# Shaping a Minibinder Against a DUF3630 Family Protein

Target, a DUF3630 family protein from Burkholderiaceae, or possibly one domain of it: MDHPLYKLLKKLDEKRLYYSLSRHRSDTILVSVTLVGMRVEVDVFDDGRMDVSCFRGDESVEGFEDLAYALIAEYGD

Starting minibinder, 94 residues: SEAFYEDMSKEQAEQMQKLMIVRLELIKPAGEEGGVPEGRRVAEADGQHVPYLAKAAKKHGIDTTEMRQAFLEALVAVGISEKEAQRMVDENMN

Backbone model:
């Protein structure tokens, strides 16, 4: 059984997208996906929920949050 | 916004397509596990972004076949009939 974090990482690996992992809260792992001129941050919670933010340079990209909620994986409901 | 997608370089469009495919493939397991109403809402929200990504990809000569297939499969996984899913893919990516 794969936790949603590992499913995300496996698929990122399959697409050869570059990312790093960090932890700043006890209930989340931050997956930072590095793109050309952009960065996508995926907060993966211990219950499997995912929050996604996209940044172009240092600024948040307006409108990308709708896609962020679309990336939320329902896990255990 | 549409301006964000229209300003993407070829490399950015390639990477965003790969990321959208990752997203769509994550919907498949969630839909199969019984999150049908939630999965349908998510699949329809992704449909709002797919047309812009497809347009950007075509502008740069990037193949969209994999993203089309991932979108179709995500829609079917959340309970949309294959015929309806194909119509949605065609409407959003053509």
């Amino acid at each position: 059984m794969d936790h949603p974090l590992y499913k995300l990482l496996k698929k990122l690996d399959e697409k050869r997208l570059y990312y790093s992992l960090s932890r700043h809260r006890s209930d989340t792992i931050l997956v930072s996906v590095t793109l050309v001129g952009m960065r996508v941050e995926v907060d993966v919670f211990d219950d499997g929920r995912m929050d996604v933010s996209c940044f172009r340079g240092d600024e948040s990209v307006e409108g990308f949050e709708d896609l962020a909620y679309a990336l939320i994986a329902e896990y255990g409901d | 916004s549409e301006a964000f997608y229209e300003d993407m370089s070829k490399e950015q469009a390639e990477q965003m397509q790969k990321l959208m495919i990752v997203r769509l493939e994550l919907i498949k397991p969630a839909g199969e596990e019984g999150g049908v109403p939630e999965g349908r809402r998510v699949a329809e929200a992704d449909g709002q972004h797919v047309p812009y990504l497809a347009k950007a990809a075509k502008k740069h000569g990037i193949d969209t076949t994999e993203m089309r297939q991932a979108f179709l499969e995500a829609l079917v996984a959340v309970g949309i009939s294959e015929k309806e899913a194909q119509r949605m893919v065609d409407e959003n990516m053509n």

The site on the target has three parts. One helix presents Lys7, Lys11 and Lys15 beside Leu8 and Leu12. Strands and their loops supply Val36, Met38, Val42, Met50, Val52 and Arg56. A second helical stretch runs from Phe64 to Leu71.

Every structure here, and every rise or fall in binding, comes from computation and has not been checked by experiment. Each round tests mutations in the baseline, the best design so far.

## Helix 2 of the binder

Round 1 changes both Glu11 and Ile21 to Trp. Given these mutations, the model expects diminished binding. Neither the starting design nor the variant can be placed reliably on the target, so contacts cannot explain the difference. The start remains the baseline.

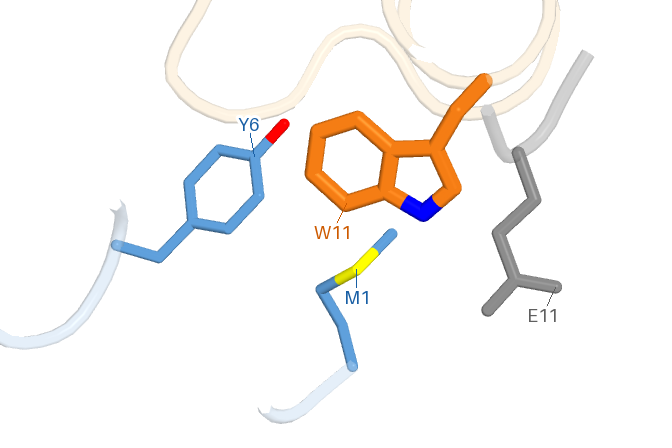
Binder Glu11 to Trp, with the old side chain in gray, the new one in orange, and target Met1 and Tyr6 in blue. Each close-up shows one of several predicted models, with close polar atoms joined by dashes; the description keeps to bonds found in a majority of the models.

Round 2 changes Gln15 to Trp, and predicted binding goes down. Again there is no dependable model of the complex to interpret, and the binder keeps its glutamine.

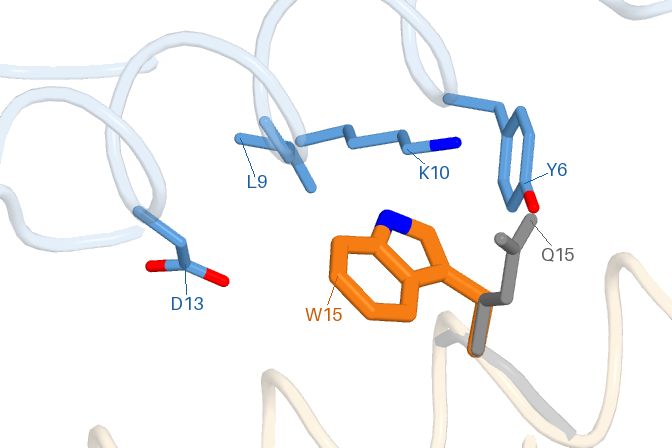
Binder Gln15 to Trp, with target Tyr6, Leu9, Lys10 and Asp13.

Round 3 combines Gln12 to Glu, Arg23 to Phe and, in helix 3, Val42 to Ala. This variant is a keeper, predicted to bind better, and it settles into a well-defined position. Glu12 lies against target Met38 and forms a salt bridge with target Arg56. Phe23 nestles among target Val52, Leu67 and Leu71, a hydrophobic patch that should suit an aromatic ring better than a charged arginine. Ala42 only grazes target Asp66 and Ala70. The three mutations enter the baseline together, and their shares of the gain cannot be separated.

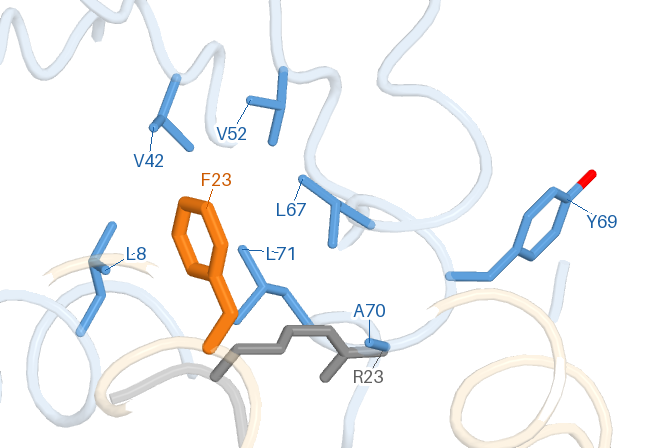
Binder Arg23 to Phe, with target Leu8, Val42, Val52, Leu67 and Leu71.

## Around target Lys15 and Arg56

In round 4, Glu66 to Trp, placed in helix 4 of the baseline, shifts predicted binding unfavorably. The glutamate pairs with target Lys15, whereas the tryptophan variant has no clear docking position. Losing that salt bridge is a plausible cause, though the added bulk may also matter. Glu66 stays.

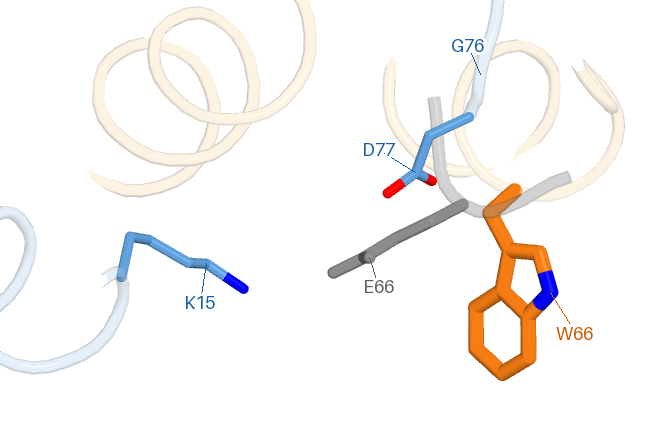
Binder Glu66 to Trp, with target Lys15, Gly76 and Asp77.

In round 5, the binder bearing Asp7 to Ser is predicted to stick to the target better than the baseline. Asp7, in helix 1, hydrogen bonds to target Arg56 through its backbone. Serine keeps that bond and adds one from its hydroxyl, which may explain the gain. The binder also shifts, and its Glu6 and Met8 lose contact with the same arginine. Ser7 is carried forward.

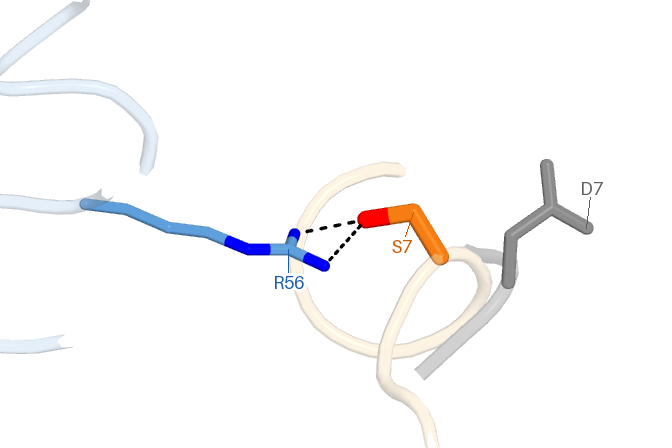
Binder Asp7 to Ser, with target Arg56.

Round 6 tests Ile21 to Asp, a mutation that would probably leave binding about the same. Both side chains rest against target Lys15 from helix 2, and aspartate adds a salt bridge to it. Meanwhile, binder Leu26 loses touch with target Lys11. An exposed salt bridge competes with water and may be worth no more than the packing given up. The baseline keeps Ile21.

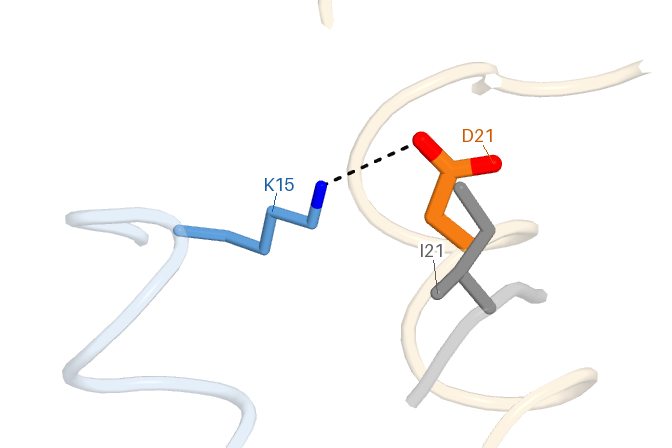
Binder Ile21 to Asp, with target Lys15.

## The target's hydrophobic surface

Round 7 pairs Phe4 to Tyr with Leu26 to Ala, and the model expects weaker binding. In helix 1, Phe4 touches target Cys54 and Arg56, with a backbone hydrogen bond to the arginine. As the binder shifts, Tyr4 meets target Met38, Arg56 and Val61 without that bond. In helix 2, Leu26 fits among target Lys7, Leu8, Lys11 and Met50, whereas alanine reaches only target Leu71. Binder Met8 and Glu12 also leave target Met38, and Ser7 loses its backbone bond. Either mutation could be responsible, and neither is kept.

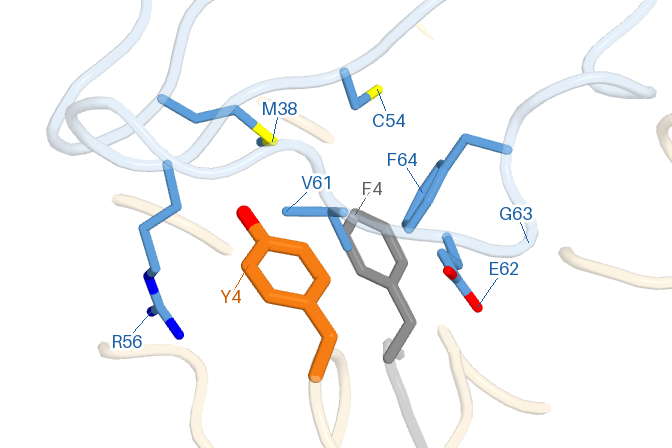
Binder Phe4 to Tyr, with target Met38, Cys54, Arg56, Val61 and Phe64.

With round 8's Met20 to Phe and Ala45 to Gln, predicted binding falls. Position 20, in helix 2, touches target Leu67 with either side chain, and position 45, in helix 3, makes no lasting contact with either. The binder moves, parting its Met8 from target Met38 and its Leu26 from target Lys11. The larger residues seem to disturb the fit without finding new partners, so the baseline stands.

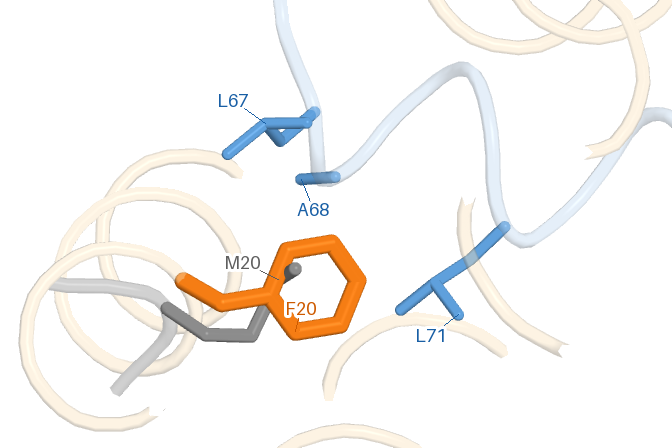
Binder Met20 to Phe, with target Leu67, Ala68 and Leu71.

## The target's lysine-rich helix and nearby strands

Round 9's Pro29 to Asp variant is one to keep, with far better predicted binding. Proline, late in helix 2, has no stable partner on the target, while aspartate forms a salt bridge with target Lys11. The binder repositions, bringing Phe4 onto target Phe64, Glu38 onto target Tyr69 and Ala45 onto target Leu67, although Ser7 loses its backbone bond to target Arg56. The gain may reflect both the complementary charge and the removal of proline, which tends to distort helices.

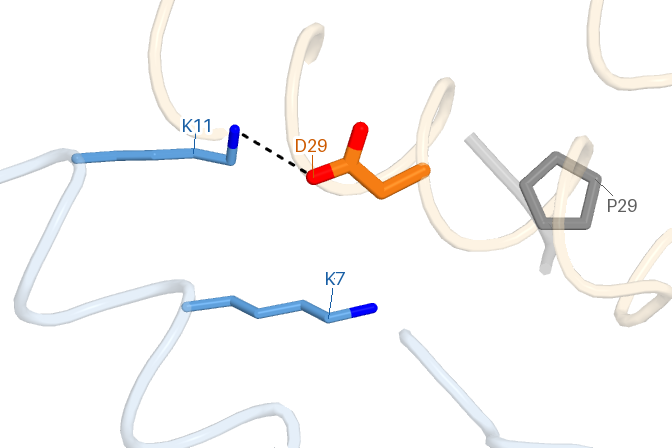
Binder Pro29 to Asp, with target Lys7 and Lys11.

In round 10, Val22 to Tyr, placed in this new baseline, shifts predicted binding sharply for the worse. Valine projects from helix 2 between target Lys11, Leu12 and Lys15. With tyrosine, no reliable complex emerges, suggesting that the space cannot take a large ring. Val22 is retained.

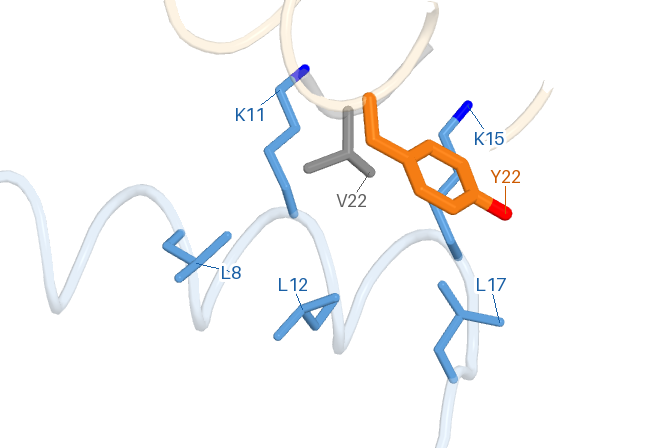
Binder Val22 to Tyr, with target Leu8, Lys11, Leu12, Lys15 and Leu17.

In round 11, the binder bearing Phe4 to Ser, Met8 to Gly and Glu66 to Asn is expected to stick far less well than the baseline. Before the change, Phe4 touches target Met38, Arg56, Val61 and Phe64, the loop residue Met8 leans on target Met38, and Glu66 pairs with target Lys15. Afterward, the binder's placement is uncertain. Removing hydrophobic bulk and a charge together probably costs too much, but no single mutation can be blamed. All are discarded.

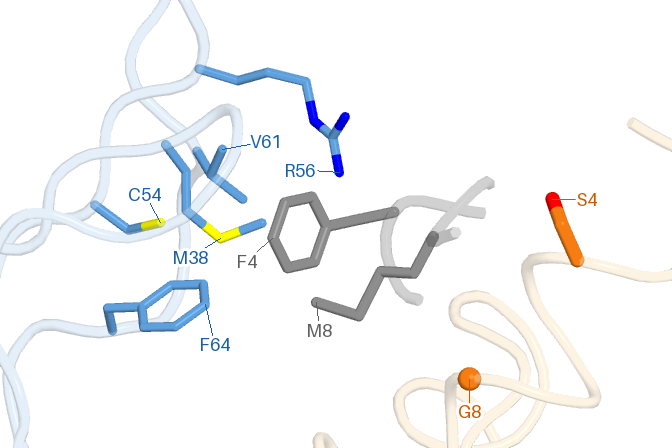
Binder Phe4 to Ser and Met8 to Gly, with target Met38, Cys54, Arg56, Val61 and Phe64.

Round 12 makes two mutations in helix 2, Glu25 to Tyr and Leu26 to Val, which would probably compromise binding. Tyr25 stays against target Lys11 and removes a negative charge close to target Glu14. Val26, however, keeps only target Leu8 among leucine's partners. Binder Phe23 and Asp29 gain contacts with target Leu8 and Lys7, respectively, while Glu38 loses target Tyr69. As in round 7, shortening Leu26 is a suspect, but it is not tested alone. The baseline is unchanged.

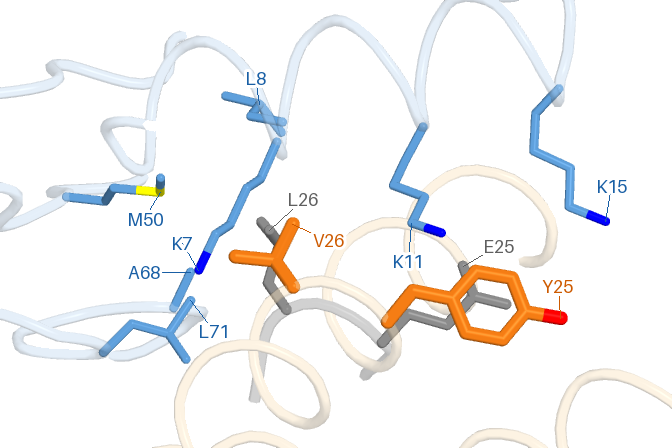
Binder Glu25 to Tyr and Leu26 to Val, with target Lys7, Leu8, Lys11, Lys15 and Met50.

## Helix 3 of the binder

Given round 13's His49 to Tyr, the model expects reduced binding. Histidine hydrogen bonds to the backbone of target Gly63 and lies against target Phe64 and Leu67. Tyrosine touches target Gly63, Asp66 and Leu67 but makes no such bond, perhaps because its hydroxyl reaches too far. Binder Ala45 and Asp46 also lose target Leu67, and Met8 loses target Met38. His49 stays.

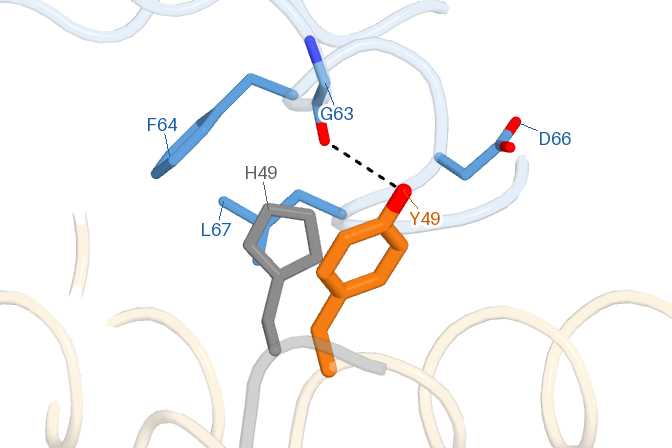
Binder His49 to Tyr, with target Gly63, Phe64, Asp66 and Leu67.

Round 14 combines Glu38 to Asp with Asp46 to Leu, and predicted binding goes up. In the loop before helix 3, Glu38 touches target Tyr69 and Leu71, contacts that the shorter aspartate gives up. Asp46 rests on target Leu67, while leucine merely brushes that residue and target Ala70. These direct contacts do not explain the gain, which may arise nearby. Binder Ile27 now meets target Ala70 and Leu71, and Arg41 hydrogen bonds to target Tyr69, although Phe23 loses target Ala68 and Ala45 loses target Leu67. Both mutations join the baseline.

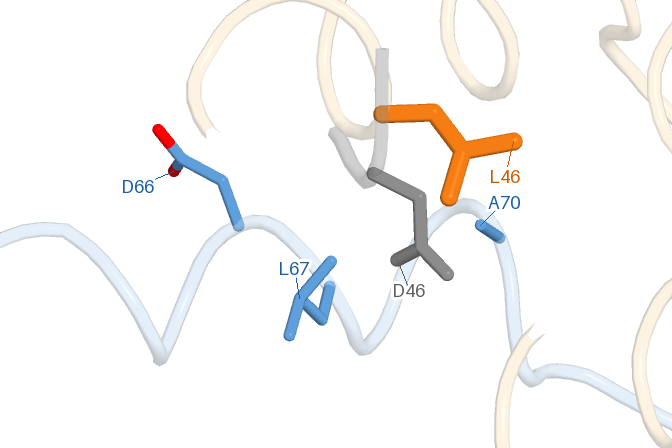
Binder Asp46 to Leu, with target Asp66, Leu67 and Ala70.

## Around target Met38

Round 15 combines Glu12 to Thr, Gly35 to Ile and Glu66 to Tyr. This variant is dropped, as it is predicted to bind worse. Thr12 keeps contact with target Met38 and hydrogen bonds to the backbone of target Val36, but lacks the salt bridge to target Arg56. Tyr66 only skims target Lys15, giving up another. In a loop, Ile35 meets target Ala73 more fully than glycine does, and binder Ser7 gains a hydrogen bond to target Arg56. The lost charge pairs may outweigh these additions.

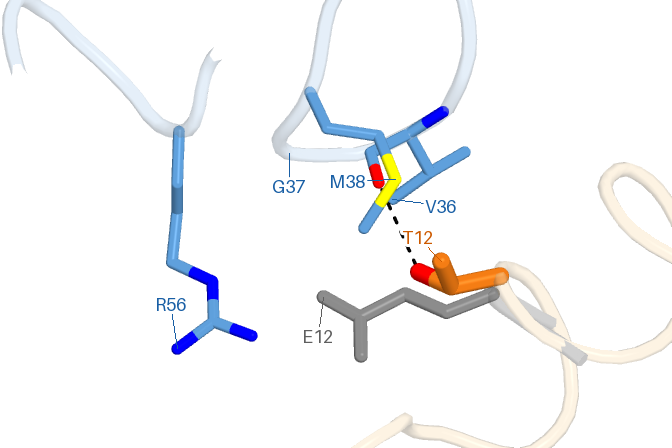
Binder Glu12 to Thr, with target Val36, Gly37, Met38 and Arg56.

Round 16 tests Phe4 to Val, with which binding would probably be essentially unchanged. Valine retains target Val61 but loses target Met38, Arg56 and Phe64. In possible compensation, binder Ser1 forms a backbone hydrogen bond with target Glu62, and binder Met16 reaches target Met38. The ring thus appears dispensable here, but with no advantage to valine, Phe4 remains.

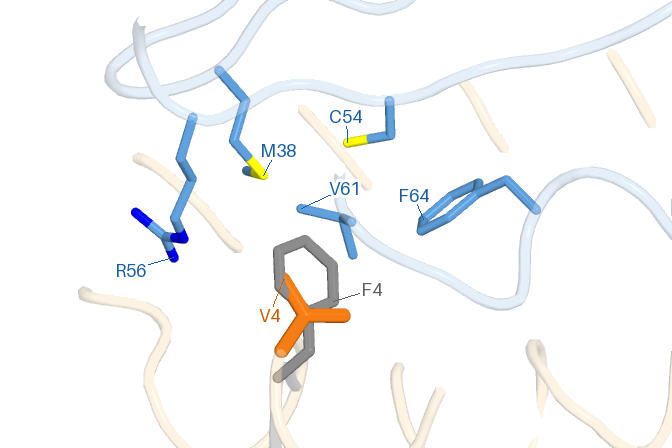
Binder Phe4 to Val, with target Met38, Cys54, Arg56, Val61 and Phe64.

## The whole interface

The best design is the round 14 variant, which ranks far above the start and has a confidently predicted interface. It carries Asp7 to Ser, Gln12 to Glu, Arg23 to Phe, Pro29 to Asp, Glu38 to Asp, Val42 to Ala and Asp46 to Leu.

Its sequence: SEAFYESMSKEEAEQMQKLMIVFLELIKDAGEEGGVPDGRRAAEALGQHVPYLAKAAKKHGIDTTEMRQAFLEALVAVGISEKEAQRMVDENMN

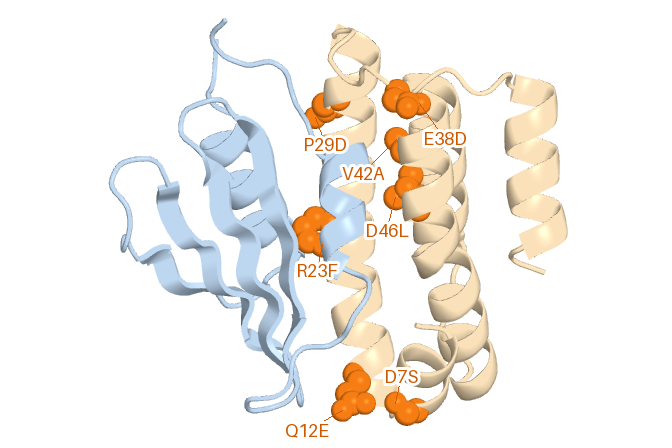
The final complex, with the target in pale blue, the binder in pale orange and side chains that differ from the start as orange spheres.

The predictions favor a binder whose helix 2 offers a hydrophobic face: compact Val22 against the target's lysine-rich helix, aromatic Phe23 among target Val42, Val52, Leu67 and Leu71, and Leu26 long enough to reach target Met50. Around this face they favor acidic side chains, with Asp29 opposite target Lys11, Glu66 opposite target Lys15 and Glu12 opposite target Arg56. Single mutations support the choices at binder positions 22, 29 and 66, while those at 12, 23 and 26 are inferred from contacts and combined mutations.

At the binder's edges, the predictions favor His49 for its bond to the target backbone, a small polar Ser7, and Asp38 together with Leu46. Position 4 accepts hydrophobic Phe or Val, and position 21 accepts Ile or Asp. The changes to avoid, on these predictions, are tyrosine at 22 or 49, proline at 29, tryptophan at 66, and combinations that shorten Leu26 or remove the acidic partners of target Lys15 and Arg56.